# Substitutions in a Minibinder against the N-Terminal Domain of DjlA

## Target and binding site

The target was the N-terminal domain-containing part of the co-chaperone DjlA from *Robiginitomaculum* sp., possibly one domain of the full protein. DjlA proteins are known as partners of the chaperone DnaK.

Target sequence: MQMFDRLRRLFVPASKLDPANDRNDARVCSIALLVEAALSDGIYADIEQEKILDVIEQSFELKGEAAALLLDQAEERAEMAVDHYSFTRSIKKYMPKAERIGLIGHLWDVTFADGEESPFEDAFIRRVAALLAVTDHERAEAKRAAQSRSDTP

The site combined an N-terminal helix, the loop after it and a second helical segment. The first helix offered a largely hydrophobic surface, with target Met3, Phe4, Leu7, Leu10 and Phe11 flanked by the basic residues Arg6 and Arg8. The loop contributed target Ser15, Leu17, Asp18 and Pro19. The second segment brought target Glu65, Ala66 and Leu69, with Gly64 just before them.

The binder was an 89-residue minibinder that met this site with two helices.

Starting design sequence: SIYEEEYKILKEAVEEMLEIAKELKKEKEEGKPKSYIEENKAILEFFFDNLKERVKLLKETNPGGYVSERQFRGLYDGIKEIEERIKQL

Co-folded model of the target and the binder:
Amino acid sequence: MQMFDRLRRLFVPASKLDPANDRNDARVCSIALLVEAALSDGIYADIEQEKILDVIEQSFELKGEAAALLLDQAEERAEMAVDHYSFTRSIKKYMPKAERIGLIGHLWDVTFADGEESPFEDAFIRRVAALLAVTDHERAEAKRAAQSRSDTP
Amino acid sequence: SIYEEEYKILKEAVEEMLEIAKELKKEKEEGKPKSYIEENKAILEFFFDNLKERVKLLKETNPGGYVSERQFRGLYDGIKEIEERIKQL
């Protein structure tokens, strides 16, 4: 950990030369939305962070330090955001619809990680789905799938 | 300029990766476990791949006059040395 601290500090800021590093930007924006969902009640719990890391590892096939770096980038991006929805333009532009539907499901996975859905989180996810051109039917399906995953021991 | 800023970041990253590669080689020779060496080698390789992509982007986007060919040659030589040191781990 100490060995790589300086490299992390050098690489955490994304390169200013390529604002159109489009697939990596969409990836970071996707995780930033998950971070914002976790922050929706003002508390970023360890269980939600752990769930986001699980999503990173499964969805992007990243391990250990690579996953941690992506999460650090997403957390910084979420902290810098002026509103909750600023990330959707990049995601919609560069992420296929099937993956956008999957992201809606992962927003529910994060929401369910600490046990209880709130109306605030539902409103947030509904708004994100609309901005990502995910239909009400697709969103409802993704929620049911996430709830099934959460109910399984 | 943003090009010169990026060059400075990449130059520092090259220097840091060379030092990390040297330290990992030393630790391997001191008998650190194989799993420890392989884990840290993988982390170094992750940063090294990112470095190579950013150097490529800097070269592709640099207007003449901000980052010189001599500076790029230095980055490429550093990349080559990092690659060779990683192979020895």

In the starting design, helix 1 of the binder ran from Ile2, near target Leu17, to Leu24, near target Met3. Helix 2 placed binder Phe47 against target Phe4, Leu7, Arg8 and Phe11. Each mutant below was built from the current lead, which was replaced only when a mutant was predicted to be better. Structures and outcomes alike were computed: a structure prediction model's score for the interface, not a laboratory assay, decided how each mutant was judged.

## Y3V/I9E/E16D

Three helix 1 residues were replaced together. Binder Tyr3 had rested on target Leu17, and binder Ile9 on target Leu10. Binder Glu16 had contacted target Arg6 and Leu7 and formed a salt bridge with Arg6.

Under Y3V/I9E/E16D, the interface with the target was predicted to become weaker, and the starting design remained the current lead. The model did not place the mutant's interface reliably, so its new contacts could not be described. A plausible reason was the negative charge that I9E set beside hydrophobic Leu10, although the three replacements were not separated.

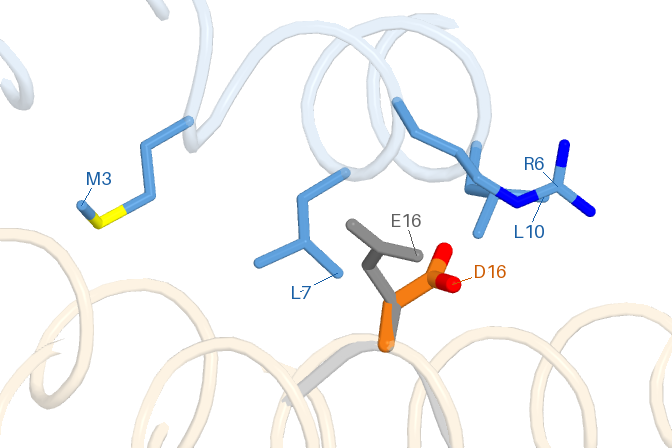
Close-up of E16D in the binder, with the variant laid onto the earlier design's pose, the old side chain gray, the new one orange, and target residues Met3, Arg6, Leu7 and Leu10 blue. In every panel, a dashed line is a polar contact in that particular model; the text counts only contacts that most of the models share.

## E12Y/I20V/F47L

Binder Glu12 had formed a salt bridge with target Arg6 and touched Leu10. Further along helix 1, binder Ile20 had sat against target Met3, Phe4 and Leu7. On helix 2, binder Phe47 had contacted target Phe4, Leu7, Arg8 and Phe11.

The predicted effect of the E12Y/I20V/F47L mutant on binding, relative to the current lead, was to reduce it. The lead was unchanged. No dependable contacts were available for the mutant. The loss was consistent with removing a charge near Arg6 and trimming two hydrophobic side chains, but the combination hid their separate shares.

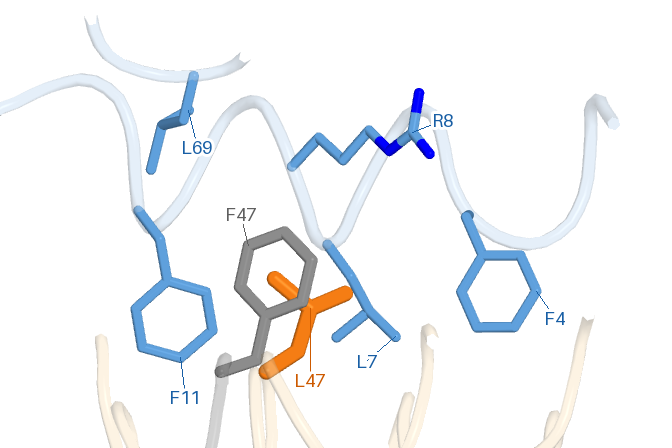
Close-up of F47L in the binder, with target residues Phe4, Leu7, Arg8, Phe11 and Leu69.

## I9K/R54Y

This mutant returned to binder Ile9, which had rested on target Leu10, and also replaced binder Arg54 on helix 2, which had lain against target Ser15.

Carrying I9K/R54Y, the binder was expected to attach to the target less firmly, and the starting design stayed in place as the current lead. The modelled interface was again too uncertain to list new contacts. Lysine at position 9, like the glutamate tried earlier, put a charge where a hydrophobic side chain had faced Leu10. That may have contributed, but R54Y could have done so too.

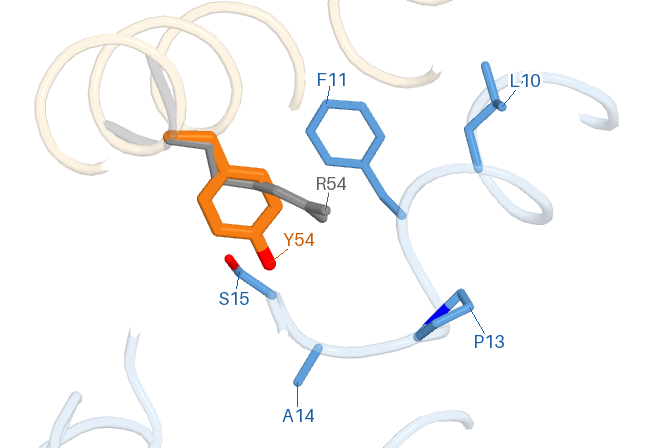
Close-up of R54Y in the binder, with the variant laid onto the earlier design's pose and target residues Leu10, Phe11, Pro13, Ala14 and Ser15.

## I43E/F47W

Both replacements lay on helix 2. Binder Ile43 had contacted target Phe4 and Glu65, one residue hydrophobic and the other acidic. Binder Phe47 had covered target Phe4, Leu7, Arg8 and Phe11.

The I43E/F47W mutant was assessed, and the binder was predicted to perform like the current lead. Neither replacement was carried forward. The new contacts were not resolved with confidence. Tryptophan kept an aromatic ring at position 47, whereas I43E put a negative charge near target Glu65; whether one effect offset the other could not be determined.

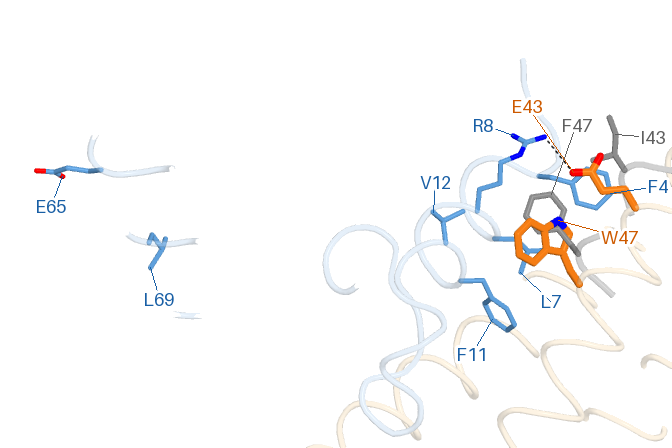
Close-up of I43E and F47W in the binder, with target residues Phe4, Leu7, Arg8, Phe11, Val12, Glu65 and Leu69.

## I43N

Here binder Ile43 was replaced alone. Its hydrophobic side chain had touched target Phe4 and Glu65 without a hydrogen bond.

The I43N mutant was predicted to be much the stronger binder toward the target, and it became the current lead. Asn43 kept the contacts with target Phe4 and Glu65 and added a hydrogen bond from its side chain to the backbone of Glu65. Binder Phe47 also gained contact with Glu65. The likely reason was polarity: asparagine is uncharged yet can hydrogen-bond, which suited this mixed patch better than isoleucine.

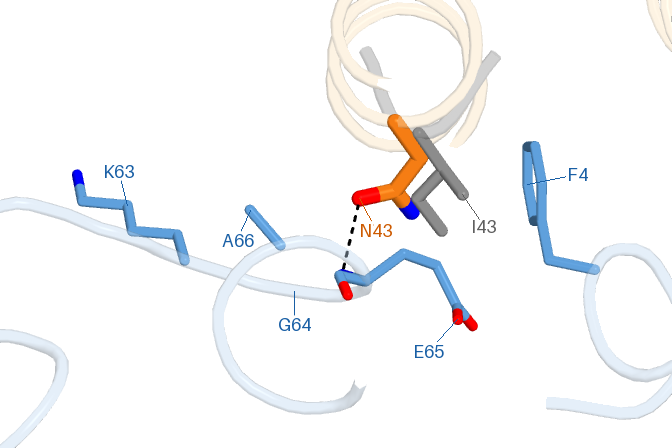
Close-up of I43N in the binder, with target residues Phe4, Lys63, Gly64, Glu65 and Ala66.

## E6Y

With Asn43 in place, binder Glu6 on helix 1 was replaced. The glutamate had formed a hydrogen bond to target Ser15 and touched Leu17.

Under E6Y, the interface with the target was predicted to become weaker, so the I43N design remained the current lead. Tyr6 kept the hydrogen bond to Ser15 and contacted both Ser15 and Leu17. Elsewhere, however, the salt bridge between binder Glu5 and target Lys16 disappeared, as did the contact between binder Arg54 and target Ser15. Those losses may have outweighed what the tyrosine offered locally.

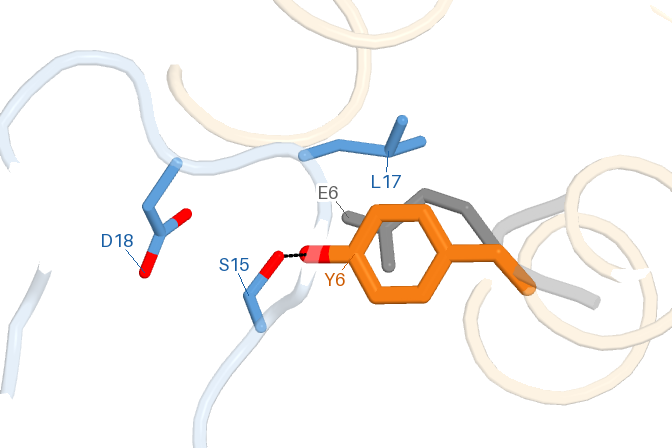
Close-up of E6Y in the binder, with target residues Ser15, Leu17 and Asp18.

## E6Y/L57V

The same tyrosine was next combined with a replacement on helix 2. Binder Glu6 had met target Ser15 and Leu17, and binder Leu57 had contacted target Leu17 and Asp18.

The predicted effect of the E6Y/L57V mutant on binding, relative to the current lead, was to reduce it sharply. Neither replacement was kept. The interface was not modelled confidently enough to report contacts. E6Y alone had also been predicted to weaken binding, and valine's smaller side chain may have given up contact near Leu17.

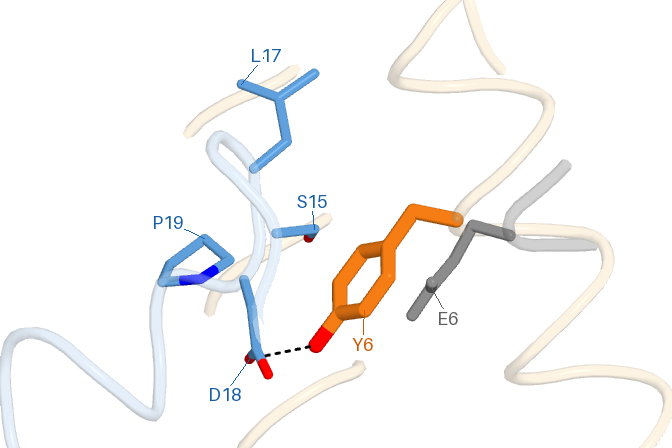
Close-up of E6Y in the binder, with target residues Ser15, Leu17, Asp18 and Pro19.

## E27L/N43E/N50L

Binder Glu27, late in helix 1, had made only marginal contact with target Met3. Binder Asn43 had touched target Phe4 and Glu65 and hydrogen-bonded to the backbone of Glu65. Binder Asn50 had lain against target Phe11.

Carrying E27L/N43E/N50L, the binder was expected to attach to the target far less firmly, and the current lead was retained. Yet contacts were not scarce. Glu43 touched target Phe4, Gly64 and Ala66 and hydrogen-bonded to the backbone of Glu65 and Ala66. Leu50 still met Phe11, and Leu27 remained marginal. Binder Phe46 and Phe47 gained contacts with target Leu62 and Ala66 respectively, and the Arg54 side chain hydrogen-bonded to the backbone of Pro13. Placing a second negative charge near target Glu65 may have been costly, but the contacts did not settle the matter.

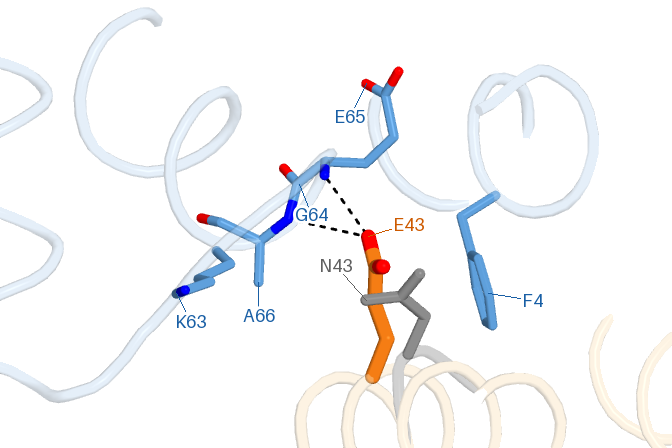
Close-up of N43E in the binder, with target residues Phe4, Lys63, Gly64, Glu65 and Ala66.

## E12S/N40Y/R54H

Binder Glu12 had by now been contacting target Leu10 only. Binder Asn40 had rested on target Phe4, and binder Arg54 on target Phe11 and Ser15.

The E12S/N40Y/R54H mutant was assessed, and the binder was predicted to fall far short of the current lead, which stood. No reliable contacts were obtained. Serine and histidine are both smaller than the side chains they replaced, so lost reach was one possible cause; N40Y could not be excluded as another.

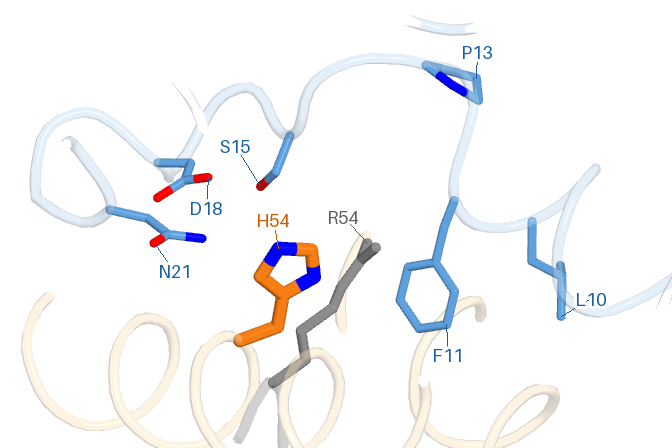
Close-up of R54H in the binder, with target residues Leu10, Phe11, Pro13, Ser15, Asp18 and Asn21.

## E6Y/F47Y

Tyrosine was again placed at binder position 6, where Glu6 had touched target Ser15 and Leu17. It was joined by F47Y. Binder Phe47 had been contacting target Phe4, Leu7, Arg8, Phe11 and Glu65.

The E6Y/F47Y mutant was predicted to be the stronger binder toward the target, and both replacements entered the current lead. Tyr47 kept every contact of the phenylalanine and added a hydrogen bond to target Glu65. Tyr6 touched Leu17 but no longer met Ser15. Binder Phe46 gained contact with Glu65 and Arg54 with Leu17, while Ile2 and Tyr3 lost Leu17 and Glu5 lost its salt bridge with Lys16. Since E6Y alone had been predicted to weaken binding, F47Y probably supplied the gain, at least alongside Tyr6.

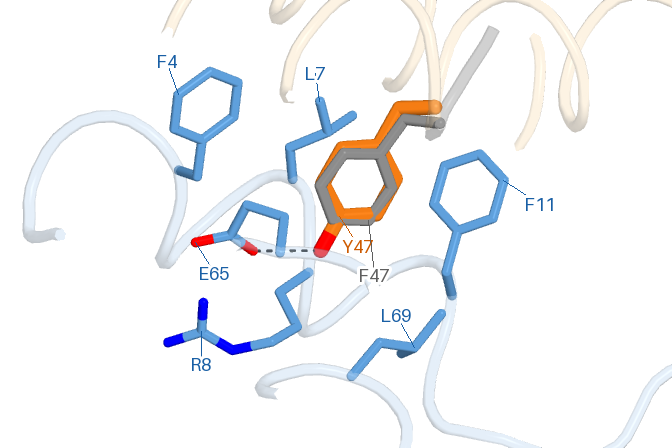
Close-up of F47Y in the binder, with target residues Phe4, Leu7, Arg8, Phe11, Glu65 and Leu69.

## K11Q/G31K/Y47F

Binder Lys11, on helix 1, and binder Gly31, in a loop, had made no steady contact with the target. Binder Tyr47 had touched target Phe4, Leu7, Arg8, Phe11 and Glu65, with a hydrogen bond to Glu65.

Under K11Q/G31K/Y47F, the interface with the target was predicted to become much weaker, and the current lead kept Tyr47. Phe47 retained the same touching partners but lost the hydrogen bond. Binder Phe46 also lost Glu65, and Arg54 lost Leu17. Gln11 and Lys31 remained without steady contact. The missing hydroxyl was the likeliest cause, although the other two replacements were not ruled out.

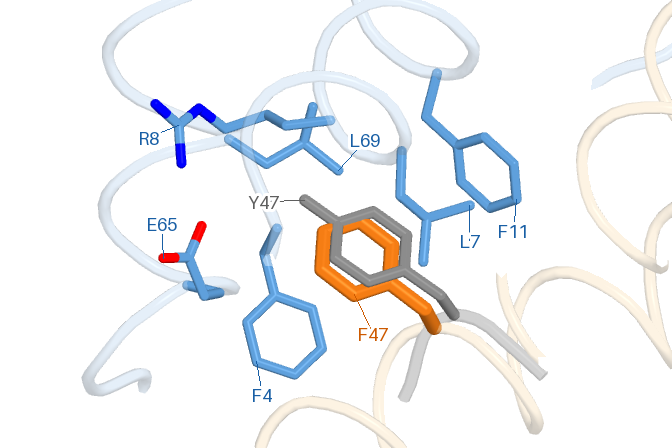
Close-up of Y47F in the binder, with target residues Phe4, Leu7, Arg8, Phe11, Glu65 and Leu69.

## N43E/R54I

Binder Asn43 had touched target Phe4 and Glu65 and hydrogen-bonded to the latter's backbone. Binder Arg54 had been lying against target Phe11 and Leu17.

The predicted effect of the N43E/R54I mutant on binding, relative to the current lead, was a large reduction, and neither replacement was adopted. Its interface was not resolved reliably. Glutamate at position 43 again brought like charge near target Glu65, while R54I removed a positive charge close to the acidic Asp18. Either could have contributed.

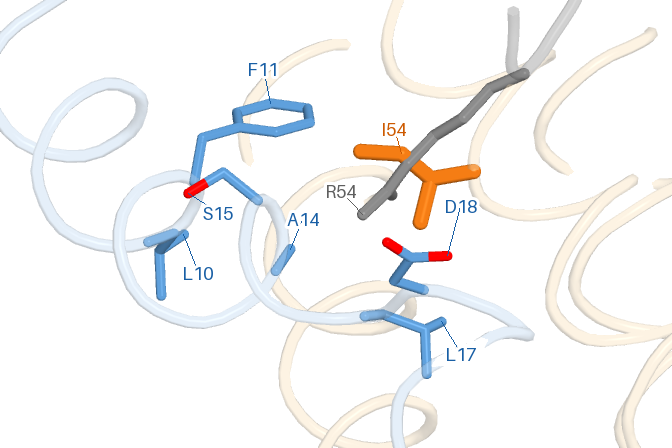
Close-up of R54I in the binder, with target residues Leu10, Phe11, Ala14, Ser15, Leu17 and Asp18.

## M17K

This single replacement fell in the middle of helix 1, where binder Met17 had rested on target Leu7 and Phe11.

Carrying M17K, the binder was expected to attach to the target far less firmly, so methionine was retained in the current lead. The mutant's contacts could not be assigned with confidence. The probable reason was simple: lysine put a positive charge where an uncharged, hydrophobic side chain had met two hydrophobic target residues.

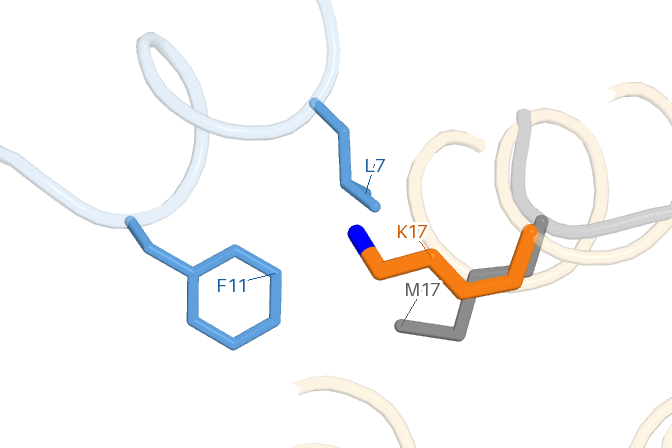
Close-up of M17K in the binder, with the variant laid onto the earlier design's pose and target residues Leu7 and Phe11.

## F46Y/L57M

Both replacements were on helix 2. Binder Phe46 had contacted target Glu65, Ala66 and Leu69, and binder Leu57 had contacted target Leu17.

The F46Y/L57M mutant was assessed, and the binder was predicted to perform like the current lead, which was left unchanged. Tyr46 kept all three contacts of the phenylalanine. Met57 had only a marginal hold on Leu17, but the Arg54 side chain gained a hydrogen bond to the backbone of target Phe11. The preserved aromatic ring at position 46 fitted the small net effect.

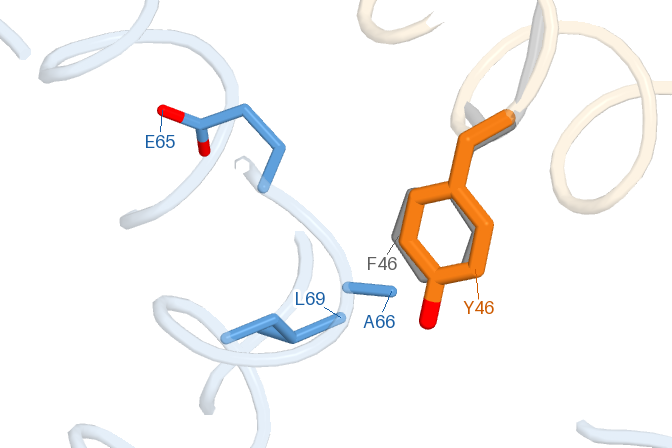
Close-up of F46Y in the binder, with target residues Glu65, Ala66 and Leu69.

## Y47E/N50F

Binder Tyr47 had met target Phe4, Leu7, Arg8, Phe11 and Glu65 and hydrogen-bonded to Glu65. One turn further along helix 2, binder Asn50 had touched target Phe11.

The Y47E/N50F mutant was predicted to be by far the weaker binder toward the target, and the current lead was kept. No dependable new contacts emerged. Y47E replaced an aromatic ring with a negative charge, a poor match for the hydrophobic residues and for nearby Glu65. The part played by N50F remained unknown.

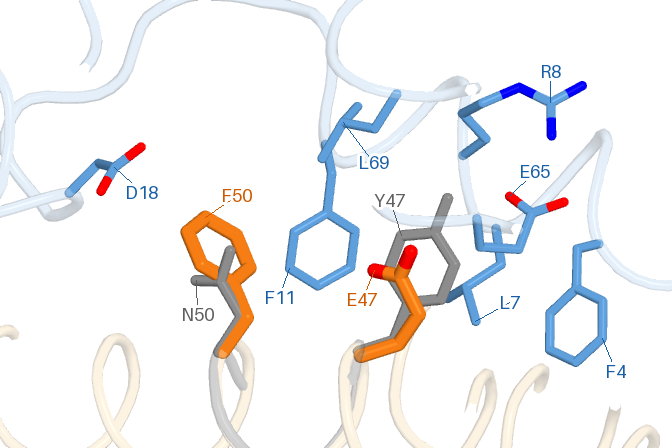
Close-up of Y47E and N50F in the binder, with the variant laid onto the earlier design's pose and target residues Phe4, Leu7, Arg8, Phe11, Asp18, Glu65 and Leu69.

## F46K

Binder Phe46 was then replaced alone. It had been contacting target Glu65, Ala66 and Leu69.

Under F46K, the interface with the target was predicted to become much weaker, and the current lead retained Phe46. The mutant's contacts were not modelled reliably. Lysine's positive charge might have suited Glu65, but it was probably a poor substitute for an aromatic ring beside Ala66 and Leu69.

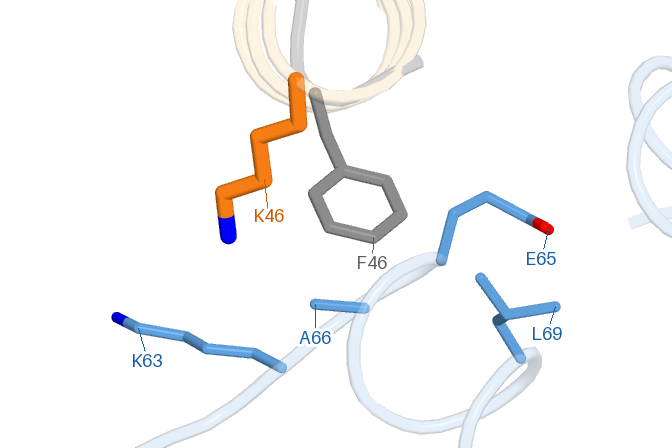
Close-up of F46K in the binder, with the variant laid onto the earlier design's pose and target residues Lys63, Glu65, Ala66 and Leu69.

## E4I/L57V/K59E

Binder Glu4, on helix 1, and binder Lys59, on helix 2, had made no steady contact with the target. Binder Leu57 had touched target Leu17.

The predicted effect of the E4I/L57V/K59E mutant on binding, relative to the current lead, was to improve it, and all three replacements were carried forward. Val57 touched target Pro19 instead of Leu17. Binder Ile2 and Tyr3 regained Leu17, and Tyr6 regained Ser15, while Arg54 and Leu58 lost Leu17. Ile4 and Glu59 still had no steady contact. The regained contacts offered a partial explanation, but which replacement produced them was unclear.

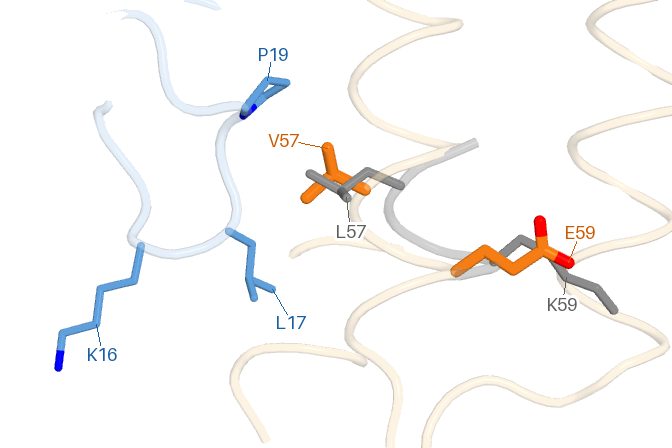
Close-up of L57V and K59E in the binder, with target residues Lys16, Leu17 and Pro19.

## Final design

The last mutant was the overall best. It carried E4I/E6Y/I43N/F47Y/L57V/K59E relative to the starting design and was predicted to bind far better.

Final design sequence: SIYIEYYKILKEAVEEMLEIAKELKKEKEEGKPKSYIEENKANLEFYFDNLKERVKVLEETNPGGYVSERQFRGLYDGIKEIEERIKQL

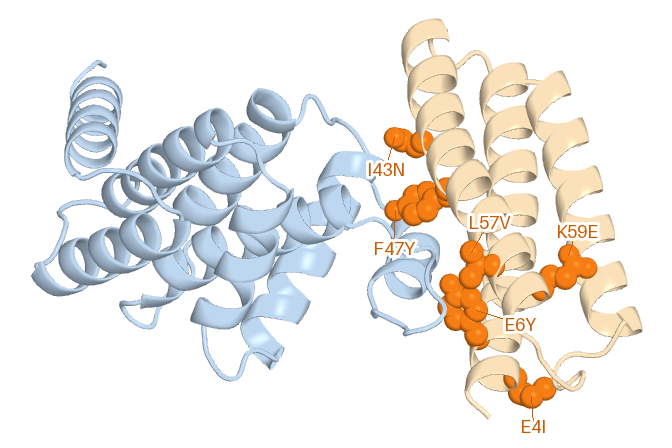
The whole final complex, with the target pale blue, the binder pale orange and the side chains that differ from the start shown as orange spheres.

## What this target favored in a binder

The predictions favored a hydrophobic core with polar groups placed precisely at its edges. In helix 1, the middle called for uncharged, hydrophobic side chains: Met17 faced target Leu7 and Phe11, and M17K alone was predicted to be very damaging. Ile20 and Leu24 extended this surface towards target Met3. Charged replacements of Ile9 appeared only in weaker combinations, so caution there was reasonable but not proven. Glu16 formed a salt bridge with target Arg6, which supported keeping an acid at that position.

In helix 2, position 47 favored an aromatic side chain, and tyrosine most of all, because it covered the hydrophobic patch and hydrogen-bonded to target Glu65. Position 46 also favored an aromatic ring; lysine there was predicted to be very harmful. At position 43, asparagine gave a large predicted gain on its own. Glutamate never improved the design there, though it was always tested with other replacements.

Near the target loop, the lessons depended more on context. Tyr6 was predicted to be unfavorable alone but was part of a better design with Tyr47. Val57 appeared in both a much weaker and a stronger combination. Arg54 formed a salt bridge with target Asp18 in the final model, and every mutant that replaced it was predicted to be weaker, always in company with other changes.

The predictions therefore advised against charges facing target Leu7, Phe11, Ala66 and Leu69, and against added negative charge near target Glu65.